# Fitting an antibody to a charged face of Scs2

A surface crowded with lysines and arginines poses an awkward chemical problem. Their charged tips are comfortable in water, so a binder that covers them must repay the lost hydration while also fitting around their long hydrocarbon stems. Our target presents such a surface: the MSP domain of Scs2, a vesicle-associated membrane protein-associated protein from Schizosaccharomyces pombe.

Target sequence: MSVECSGELFFYPPFTTMSKELISVHNPNPEPVIFKVKTTAPKHYCVRPNSGKIEPKSTVNVQVLLQAMKEEPAPDFKCRDKFLIQSMAIGDADTSNVENYHEFWTEMEKQGRSIFDRKIRCV

Starting antibody Fv: VH: EVQLVQSGAEVKKPGSSVKVSCKASGYTFTNYDMHWVRQAPGQGLEWIGEIDPEDGETNYNQKFKDRATLTVDKSTSTAYMELSSLRSEDTAVYYCARLQLFSDGVVDPLIWGQGTLVTVSS VL: DIQMTQSPSSVSASVGDRVTITCKASQGIGIDIAWYQQKPGKSPKLLIYAADNLQSGVPSRFSDSGSGTDFTLTISSLQPEDFATYFCQQYRVLPDTFGGGTKVEIK

This is the structural model for those sequences.
Amino acid sequence: MSVECSGELFFYPPFTTMSKELISVHNPNPEPVIFKVKTTAPKHYCVRPNSGKIEPKSTVNVQVLLQAMKEEPAPDFKCRDKFLIQSMAIGDADTSNVENYHEFWTEMEKQGRSIFDRKIRCV
Amino acid sequence: EVQLVQSGAEVKKPGSSVKVSCKASGYTFTNYDMHWVRQAPGQGLEWIGEIDPEDGETNYNQKFKDRATLTVDKSTSTAYMELSSLRSEDTAVYYCARLQLFSDGVVDPLIWGQGTLVTVSS
Amino acid sequence: DIQMTQSPSSVSASVGDRVTITCKASQGIGIDIAWYQQKPGKSPKLLIYAADNLQSGVPSRFSDSGSGTDFTLTISSLQPEDFATYFCQQYRVLPDTFGGGTKVEIK
């Protein structure tokens, strides 16, 4: 039920402009999964999409935008930010009318489905 | 249900070492950094360092880097802080803490251990 | 290291009073500040992080403001259970550093 993705995400200068990077999230399972993305620094990043569905054996791209800083950080700055991708299998659950996967996630979680985690560190 | 349970109080002589344990339960130990913070009697809080339990990567407060060692045992979900060459000014309550929050609108709580009093006296 | 200068060191106030606690960072930390409450003999408890994210279960009478170097924690109507020591923490630049604390005493 877990998804596959890189364990690291790299951002490059200049940091005084918005930086964009991608996380490719692959569902290696024979059934669909839903996912959501958490971060330790929600006011520094915009994640698009921050939740959704991945069809069996399929990949979705999650865009991570780092908000522009007023000044470049010092050369010895060490990023401590992390992301957590949570996933669960949904079996035959109908998603045709889902407008908000966060709400759908909550409903599926109430059914006691197993949740799997994948941590990604920012470098 | 999320808990951090620390080892008991210790009395040490100057020049010796102490190793404080912190057993985590109720969450995925490897997903969250473990922080160590101390508080001398009647004083504020002082950050010692942090460790990522997944790979053992550490960041230390430079003040402690030559004397503090942070480790984990993934099989027991236990973090350790060892402080060597103890001095009287190291007398403090030592806390482990999960200070990292993952947010998606529902925030994972910060959890502190109960604290471990380490007294250094001759 | 970023110095967090917290003031006042203590305040004595009545139930219902408005109490304001300030922290000043020695260099800019954006919004990367947290506020903790600590009662005698207890571990610190998070109140607010990232400059306006109230922790679940924390009464709405607690609020904060600020960015950059100047930050405040406000208790809008002091209650008997708010007697405690309060700390700020910056977590933008290693090492993490804390303010010296503010003891709030109820008259």

Every structure here, like every gain, loss or tie in binding, is a computational estimate rather than a measurement.

Antibody residues are marked HC (heavy chain) or LC (light chain), and unmarked residues belong to the target. Numbering runs sequentially along each chain. Each mutant is compared with the parent, the best design up to that point.

## The heavy-chain loops along the strands

Would ordering HC Ser103 to Asp give a better binder? Yes, a better one is predicted. Serine, in CDR-H3, lies against Pro42 and shares a backbone hydrogen bond with Thr39. Aspartate instead forms a salt bridge with Lys36, rests against Lys38 and hydrogen-bonds to the target's His102. The loop appears to shift by one residue, with HC Phe102 taking over serine's contacts. This mutant becomes the parent.

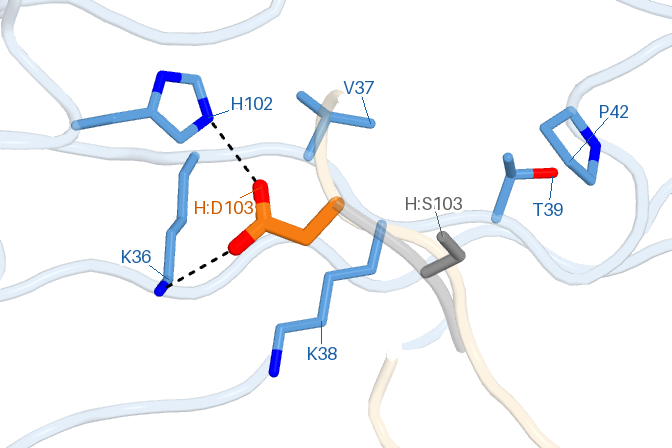
HC Ser103 to Asp near Lys36, Lys38 and His102, with the old side chain gray, the new one orange and target residues blue. In every panel, a dashed line is a polar contact in that particular model; the text counts only contacts that most of the models share.

Does HC Asn31 to Asp help or harm binding? Neither, really, in the prediction. Both CDR-H1 side chains touch Leu84 and Asp117, but a hydrogen bond to Asp117 gives way to two neighboring negative charges. That apparently costs little overall, and the parent stays.

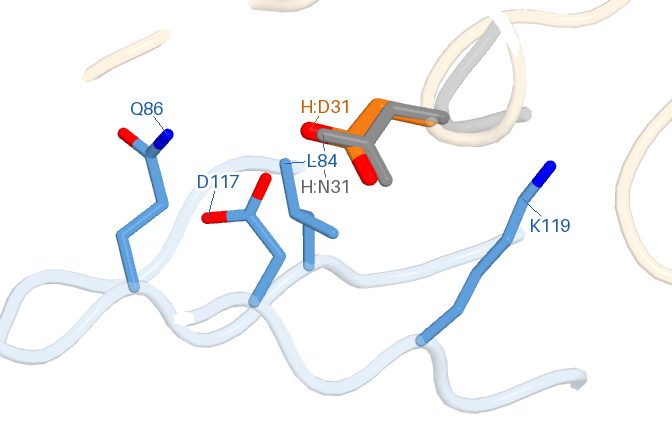
HC Asn31 to Asp beside Leu84, Asp117 and Lys119.

What is the effect of HC Asn31 to Met, HC Leu99 to Gln and HC Asp103 to His together? Unfavorable: predicted binding suffers. Methionine reaches more of the strand but cannot keep the Asp117 hydrogen bond, while glutamine touches Thr40 as leucine does. Histidine trades the Lys36 salt bridge for a bond to the Asn50 backbone, one plausible source of the loss.

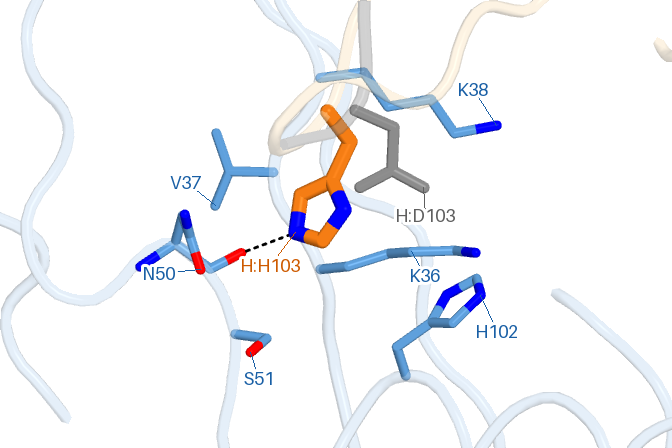
HC Asp103 to His among Lys36, Lys38 and Asn50.

## Around Pro42 and Lys43

Would LC Ala51 to Tyr improve on the parent? No, the modelled binder is equivalent. Alanine in CDR-L2 only grazes Lys43. With tyrosine, both this residue and LC Ala50 make backbone hydrogen bonds to it, but the added contacts bring no evident benefit and the mutation is set aside.

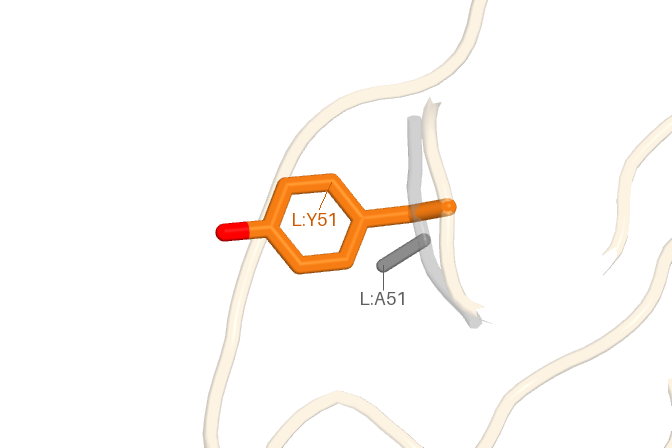
LC Ala51 to Tyr, with no target residue near enough to be drawn.

Does combining HC Glu57 to Gln, HC Leu101 to Tyr and HC Phe102 to Trp help or harm? It harms predicted binding. Tyrosine adds contacts with Lys82 and Phe83, and tryptophan adds Thr40 while keeping Pro42. Glutamine, however, gives up salt bridges to Lys78 and Arg121. The extra packing may not repay that loss, though the mutations cannot be judged separately.

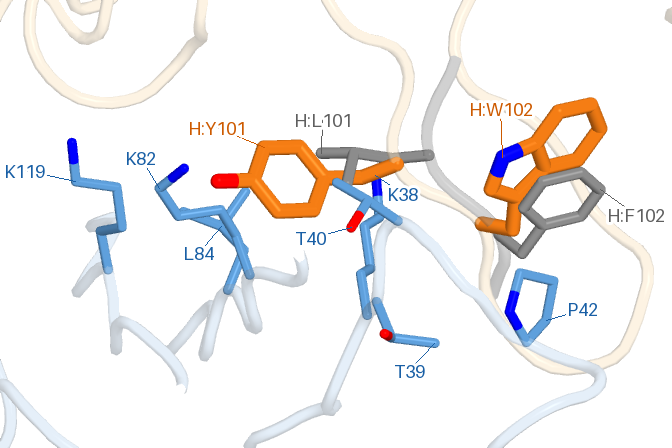
HC Leu101 to Tyr and HC Phe102 to Trp near Thr39, Thr40, Pro42 and Leu84.

## Facing Arg80, Lys82 and Lys119

How does binding respond to HC Asp52 to Glu, HC Leu99 to Glu and LC Asp96 to Gln? It is predicted to suffer badly. In the parent, HC Asp52 pairs with Lys82 and Lys119, HC Leu99 touches Thr40, and LC Asp96 pairs with Arg80. The mutant lengthens one acid, adds another and neutralizes a third. It cannot be placed reliably on the target, so its contacts offer no explanation.

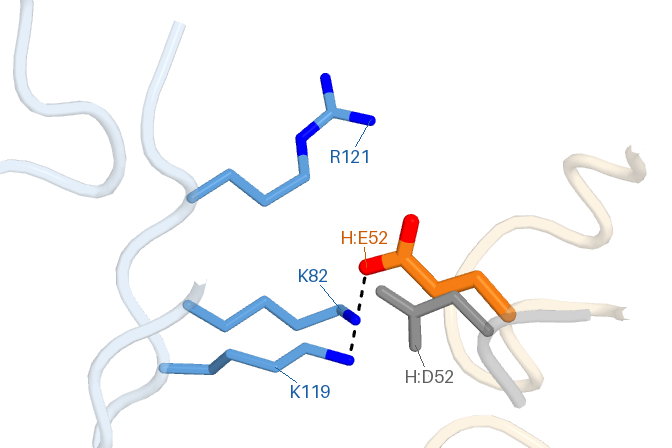
HC Asp52 to Glu with Lys82, Lys119 and Arg121.

Would HC Glu50 to Trp make a better binder? No, a far worse one is expected. This CDR-H2 glutamate forms a salt bridge with Arg80, and the mutant has no trustworthy bound structure. Lost charge pairing, the bulk of the indole ring or both could be responsible.

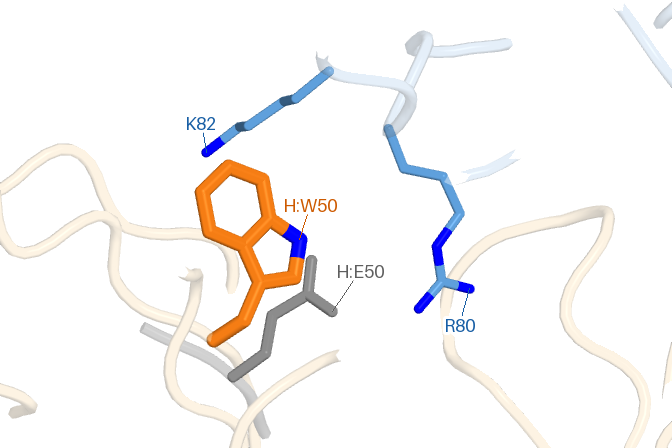
HC Glu50 to Trp beside Arg80 and Lys82.

Do HC Asp33 to Tyr and LC Leu94 to Gln help or harm? Together they greatly harm computed binding. The parent's aspartate bridges Lys82 and Lys119, and its leucine lies against Lys78 and Arg80. Removing an acid between two lysines looks costly, but the mutant's placement is uncertain and either mutation could contribute.

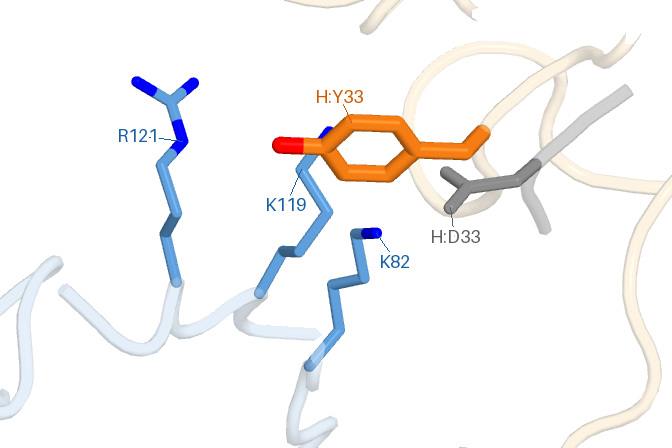
HC Asp33 to Tyr with Lys82, Lys119 and Arg121.

## Beside Asp117 and Lys36

What comes of pairing HC Thr28 to Lys with HC Asn31 to Asp? The effect is mildly favorable: predicted binding improves slightly. Threonine hardly reaches Asp117, whereas lysine settles against it. The new aspartate sits near that same acid and makes a backbone hydrogen bond to Lys119. Since it is neutral alone, the lysine may help by offsetting the clustered negative charge. Both mutations enter the parent.

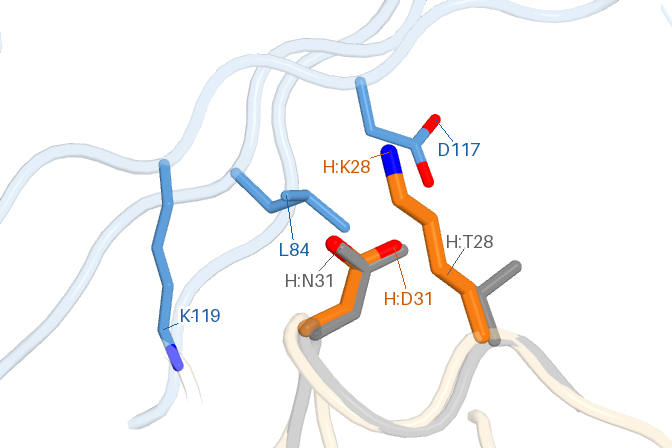
HC Thr28 to Lys and HC Asn31 to Asp near Leu84, Asp117 and Lys119.

Would ordering HC Asp103 to Ile be a step up? No, this is a worse binder by prediction. Isoleucine touches Lys36, Lys38, Asn50 and the target's His102, but cannot form aspartate's salt bridge with Lys36. Serine and the histidine-containing mutant also trail aspartate, suggesting that charge matters more here than coverage.

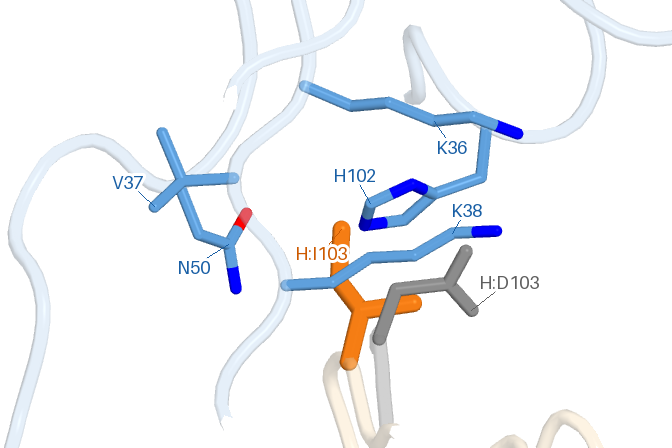
HC Asp103 to Ile among the target's Lys36, Lys38, Asn50 and His102.

## The light-chain edge and CDR-H1

What effect do HC Tyr32 to Phe, LC Ile29 to Tyr and LC Asp96 to Glu have? Modelled binding improves slightly. Either ring at HC position 32 only skims the target. The new light-chain tyrosine reaches Glu71, where isoleucine has no lasting contact, and glutamate preserves the Arg80 salt bridge with a longer arm. LC Arg92 also gains contact with His44 and a salt bridge to Asp81. No one mutation can claim the credit, and all three carry forward.

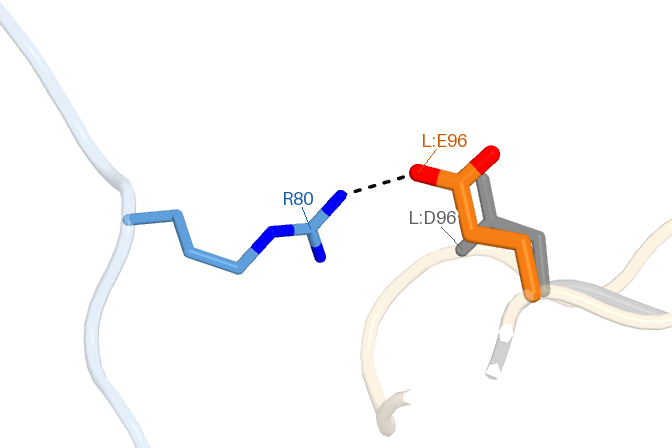
LC Asp96 to Glu beside Arg80.

Does the set of HC Asp31 to Asn, HC Phe102 to Leu and LC Arg92 to Tyr help or harm? It harms predicted binding severely. Asparagine regains its Asp117 hydrogen bond, and leucine keeps phenylalanine's Thr39 and Pro42 contacts. Tyrosine hydrogen-bonds to Asp81 in place of arginine's salt bridge. Bridges from HC Lys28 to Asp117 and HC Asp33 to Lys119 also vanish, but HC Glu54 gains others, so the contacts do not fully explain so large a drop.

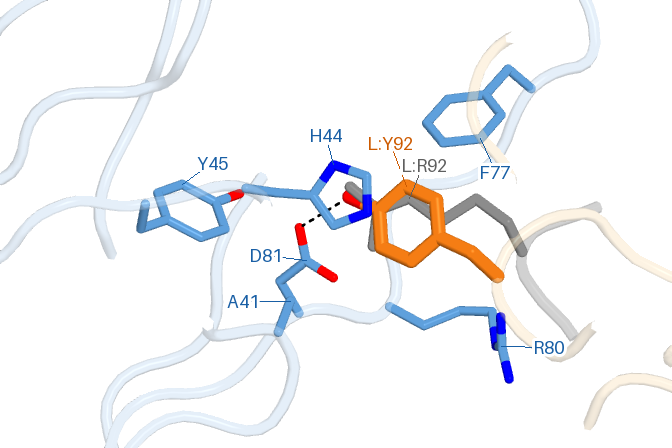
LC Arg92 to Tyr among His44, Phe77, Arg80 and Asp81.

Would changing HC Lys28 to Thr give a better binder? No, an equivalent one is predicted. In this parent the lysine forms a salt bridge with Asp117, which threonine scarcely reaches. The bridge seems to be worth little on its own, and the parent keeps its lysine.

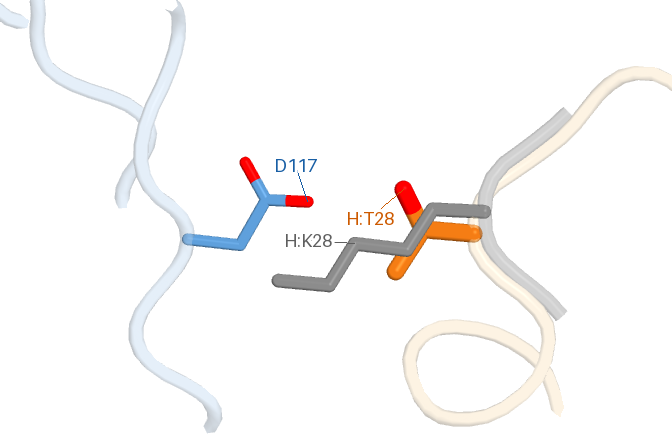
HC Lys28 to Thr next to Asp117.

## CDR-H3 around Lys38

How do HC Phe102 to Asn and HC Asp108 to Gln affect binding? Very unfavorably, according to the prediction. Asparagine loses the backbone bond to Thr39 and the packing against Pro42, while glutamine loses the Lys38 salt bridge. HC Asp103 picks up a bridge to Lys38, but that apparently cannot make up for releasing the loop at two points.

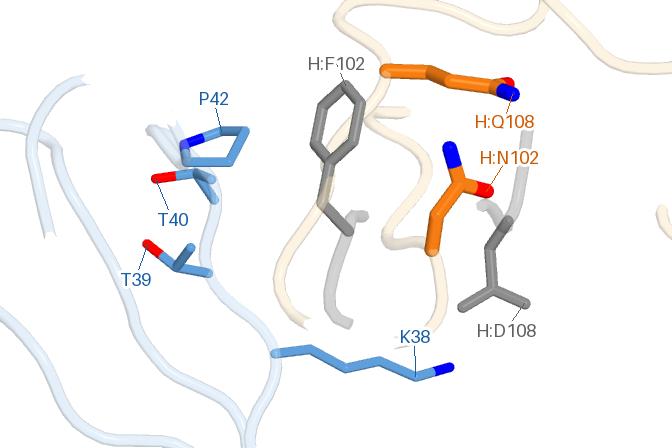
HC Phe102 to Asn and HC Asp108 to Gln near Lys38, Thr39 and Pro42.

Would HC Asp104 to Asn with LC Leu94 to Thr beat the parent? No, it is expected to bind worse. Aspartate only brushes Asn50, whereas asparagine rests on the target's His102. Threonine still touches Arg80, as leucine does. These local changes explain little, though the mutant sheds a negative charge and loses salt bridges to Asp117 and Lys119 elsewhere.

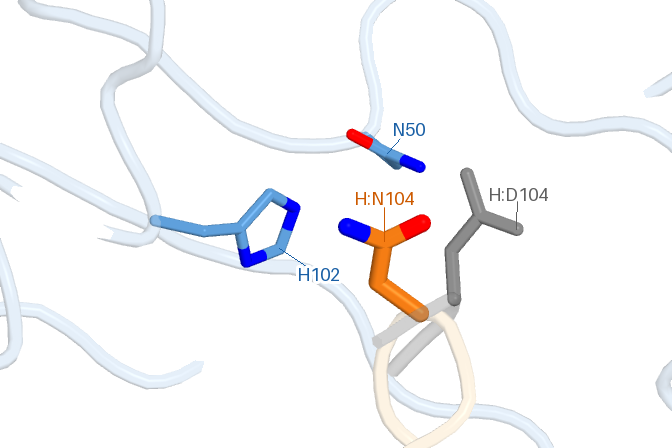
HC Asp104 to Asn near the target's Asn50 and His102.

Do HC His35 to Gln, HC Asp104 to Tyr and HC Asp108 to Ile help or harm? They harm modelled binding. Glutamine drops histidine's faint contact with Arg80, and tyrosine leans on the target's His102. Isoleucine meets Lys38 without aspartate's salt bridge. Both mutants lacking HC Asp108 fall behind, which suggests that its charge matters without isolating the effect.

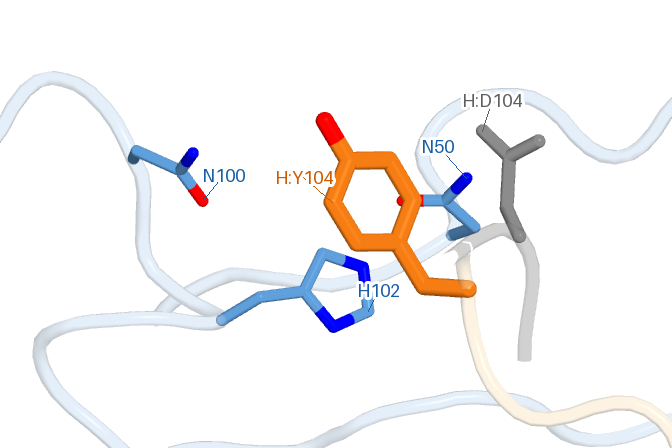
HC Asp104 to Tyr near the target's Asn50, Asn100 and His102.

## CDR-H1 opposite Asp117

What is the combined effect of HC Lys28 to Thr and HC Asp31 to Asn? Unfavorable: computed binding suffers. Asparagine restores a hydrogen bond to Asp117, but the lysine's bridge is gone, as are those from HC Asp33 to Lys119 and HC Asp52 to Lys82. Because the threonine mutation alone is neutral, HC Asp31 appears useful in this background, perhaps by influencing how nearby acids sit. The parent stays.

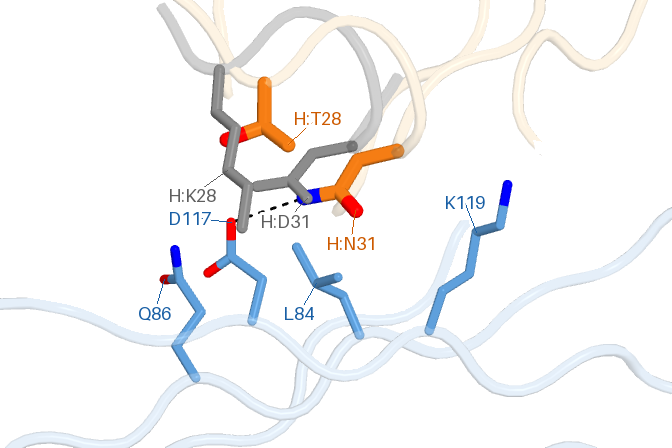
HC Lys28 to Thr and HC Asp31 to Asn beside Leu84, Asp117 and Lys119.

## The whole interface

The best design carries HC Thr28 to Lys, HC Asn31 to Asp, HC Tyr32 to Phe, HC Ser103 to Asp, LC Ile29 to Tyr and LC Asp96 to Glu. Its predicted binding is far better than the starting antibody's, with moderate confidence in the modelled interface.

Its sequence: VH: EVQLVQSGAEVKKPGSSVKVSCKASGYKFTDFDMHWVRQAPGQGLEWIGEIDPEDGETNYNQKFKDRATLTVDKSTSTAYMELSSLRSEDTAVYYCARLQLFDDGVVDPLIWGQGTLVTVSS VL: DIQMTQSPSSVSASVGDRVTITCKASQGYGIDIAWYQQKPGKSPKLLIYAADNLQSGVPSRFSDSGSGTDFTLTISSLQPEDFATYFCQQYRVLPETFGGGTKVEIK

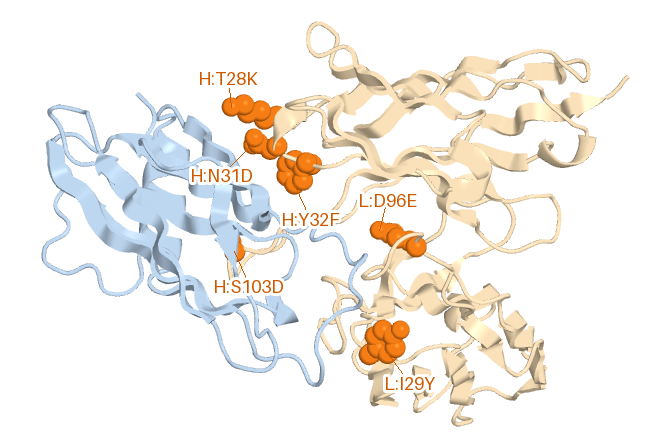
The whole complex, with the target pale blue, the antibody pale orange and side chains that differ from the start as orange spheres.

The predictions favor acids placed to meet particular basic residues. The clearest cases, each backed by a single mutation, are HC Glu50 at Arg80 and HC Asp103 at Lys36. Combined mutants give less direct support to HC Asp33 and HC Asp52 at Lys82 and Lys119, HC Glu57 at Lys78 and Arg121, HC Asp108 at Lys38, and an acid at LC position 96 facing Arg80.

Between these charges, the favored design places hydrophobic HC Leu101 against Leu84 and HC Phe102 against Pro42, with a backbone bond to Thr39. At the edges, it sets LC Arg92 against Asp81 and LC Tyr29 against Glu71, while HC Lys28 and HC Asp31 offer a small gain together.

The predictions discourage trading paired acids for neutral or bulky side chains, even ones that touch more of the target. On this surface, extra contact appears to be a poor substitute for a well-placed charge.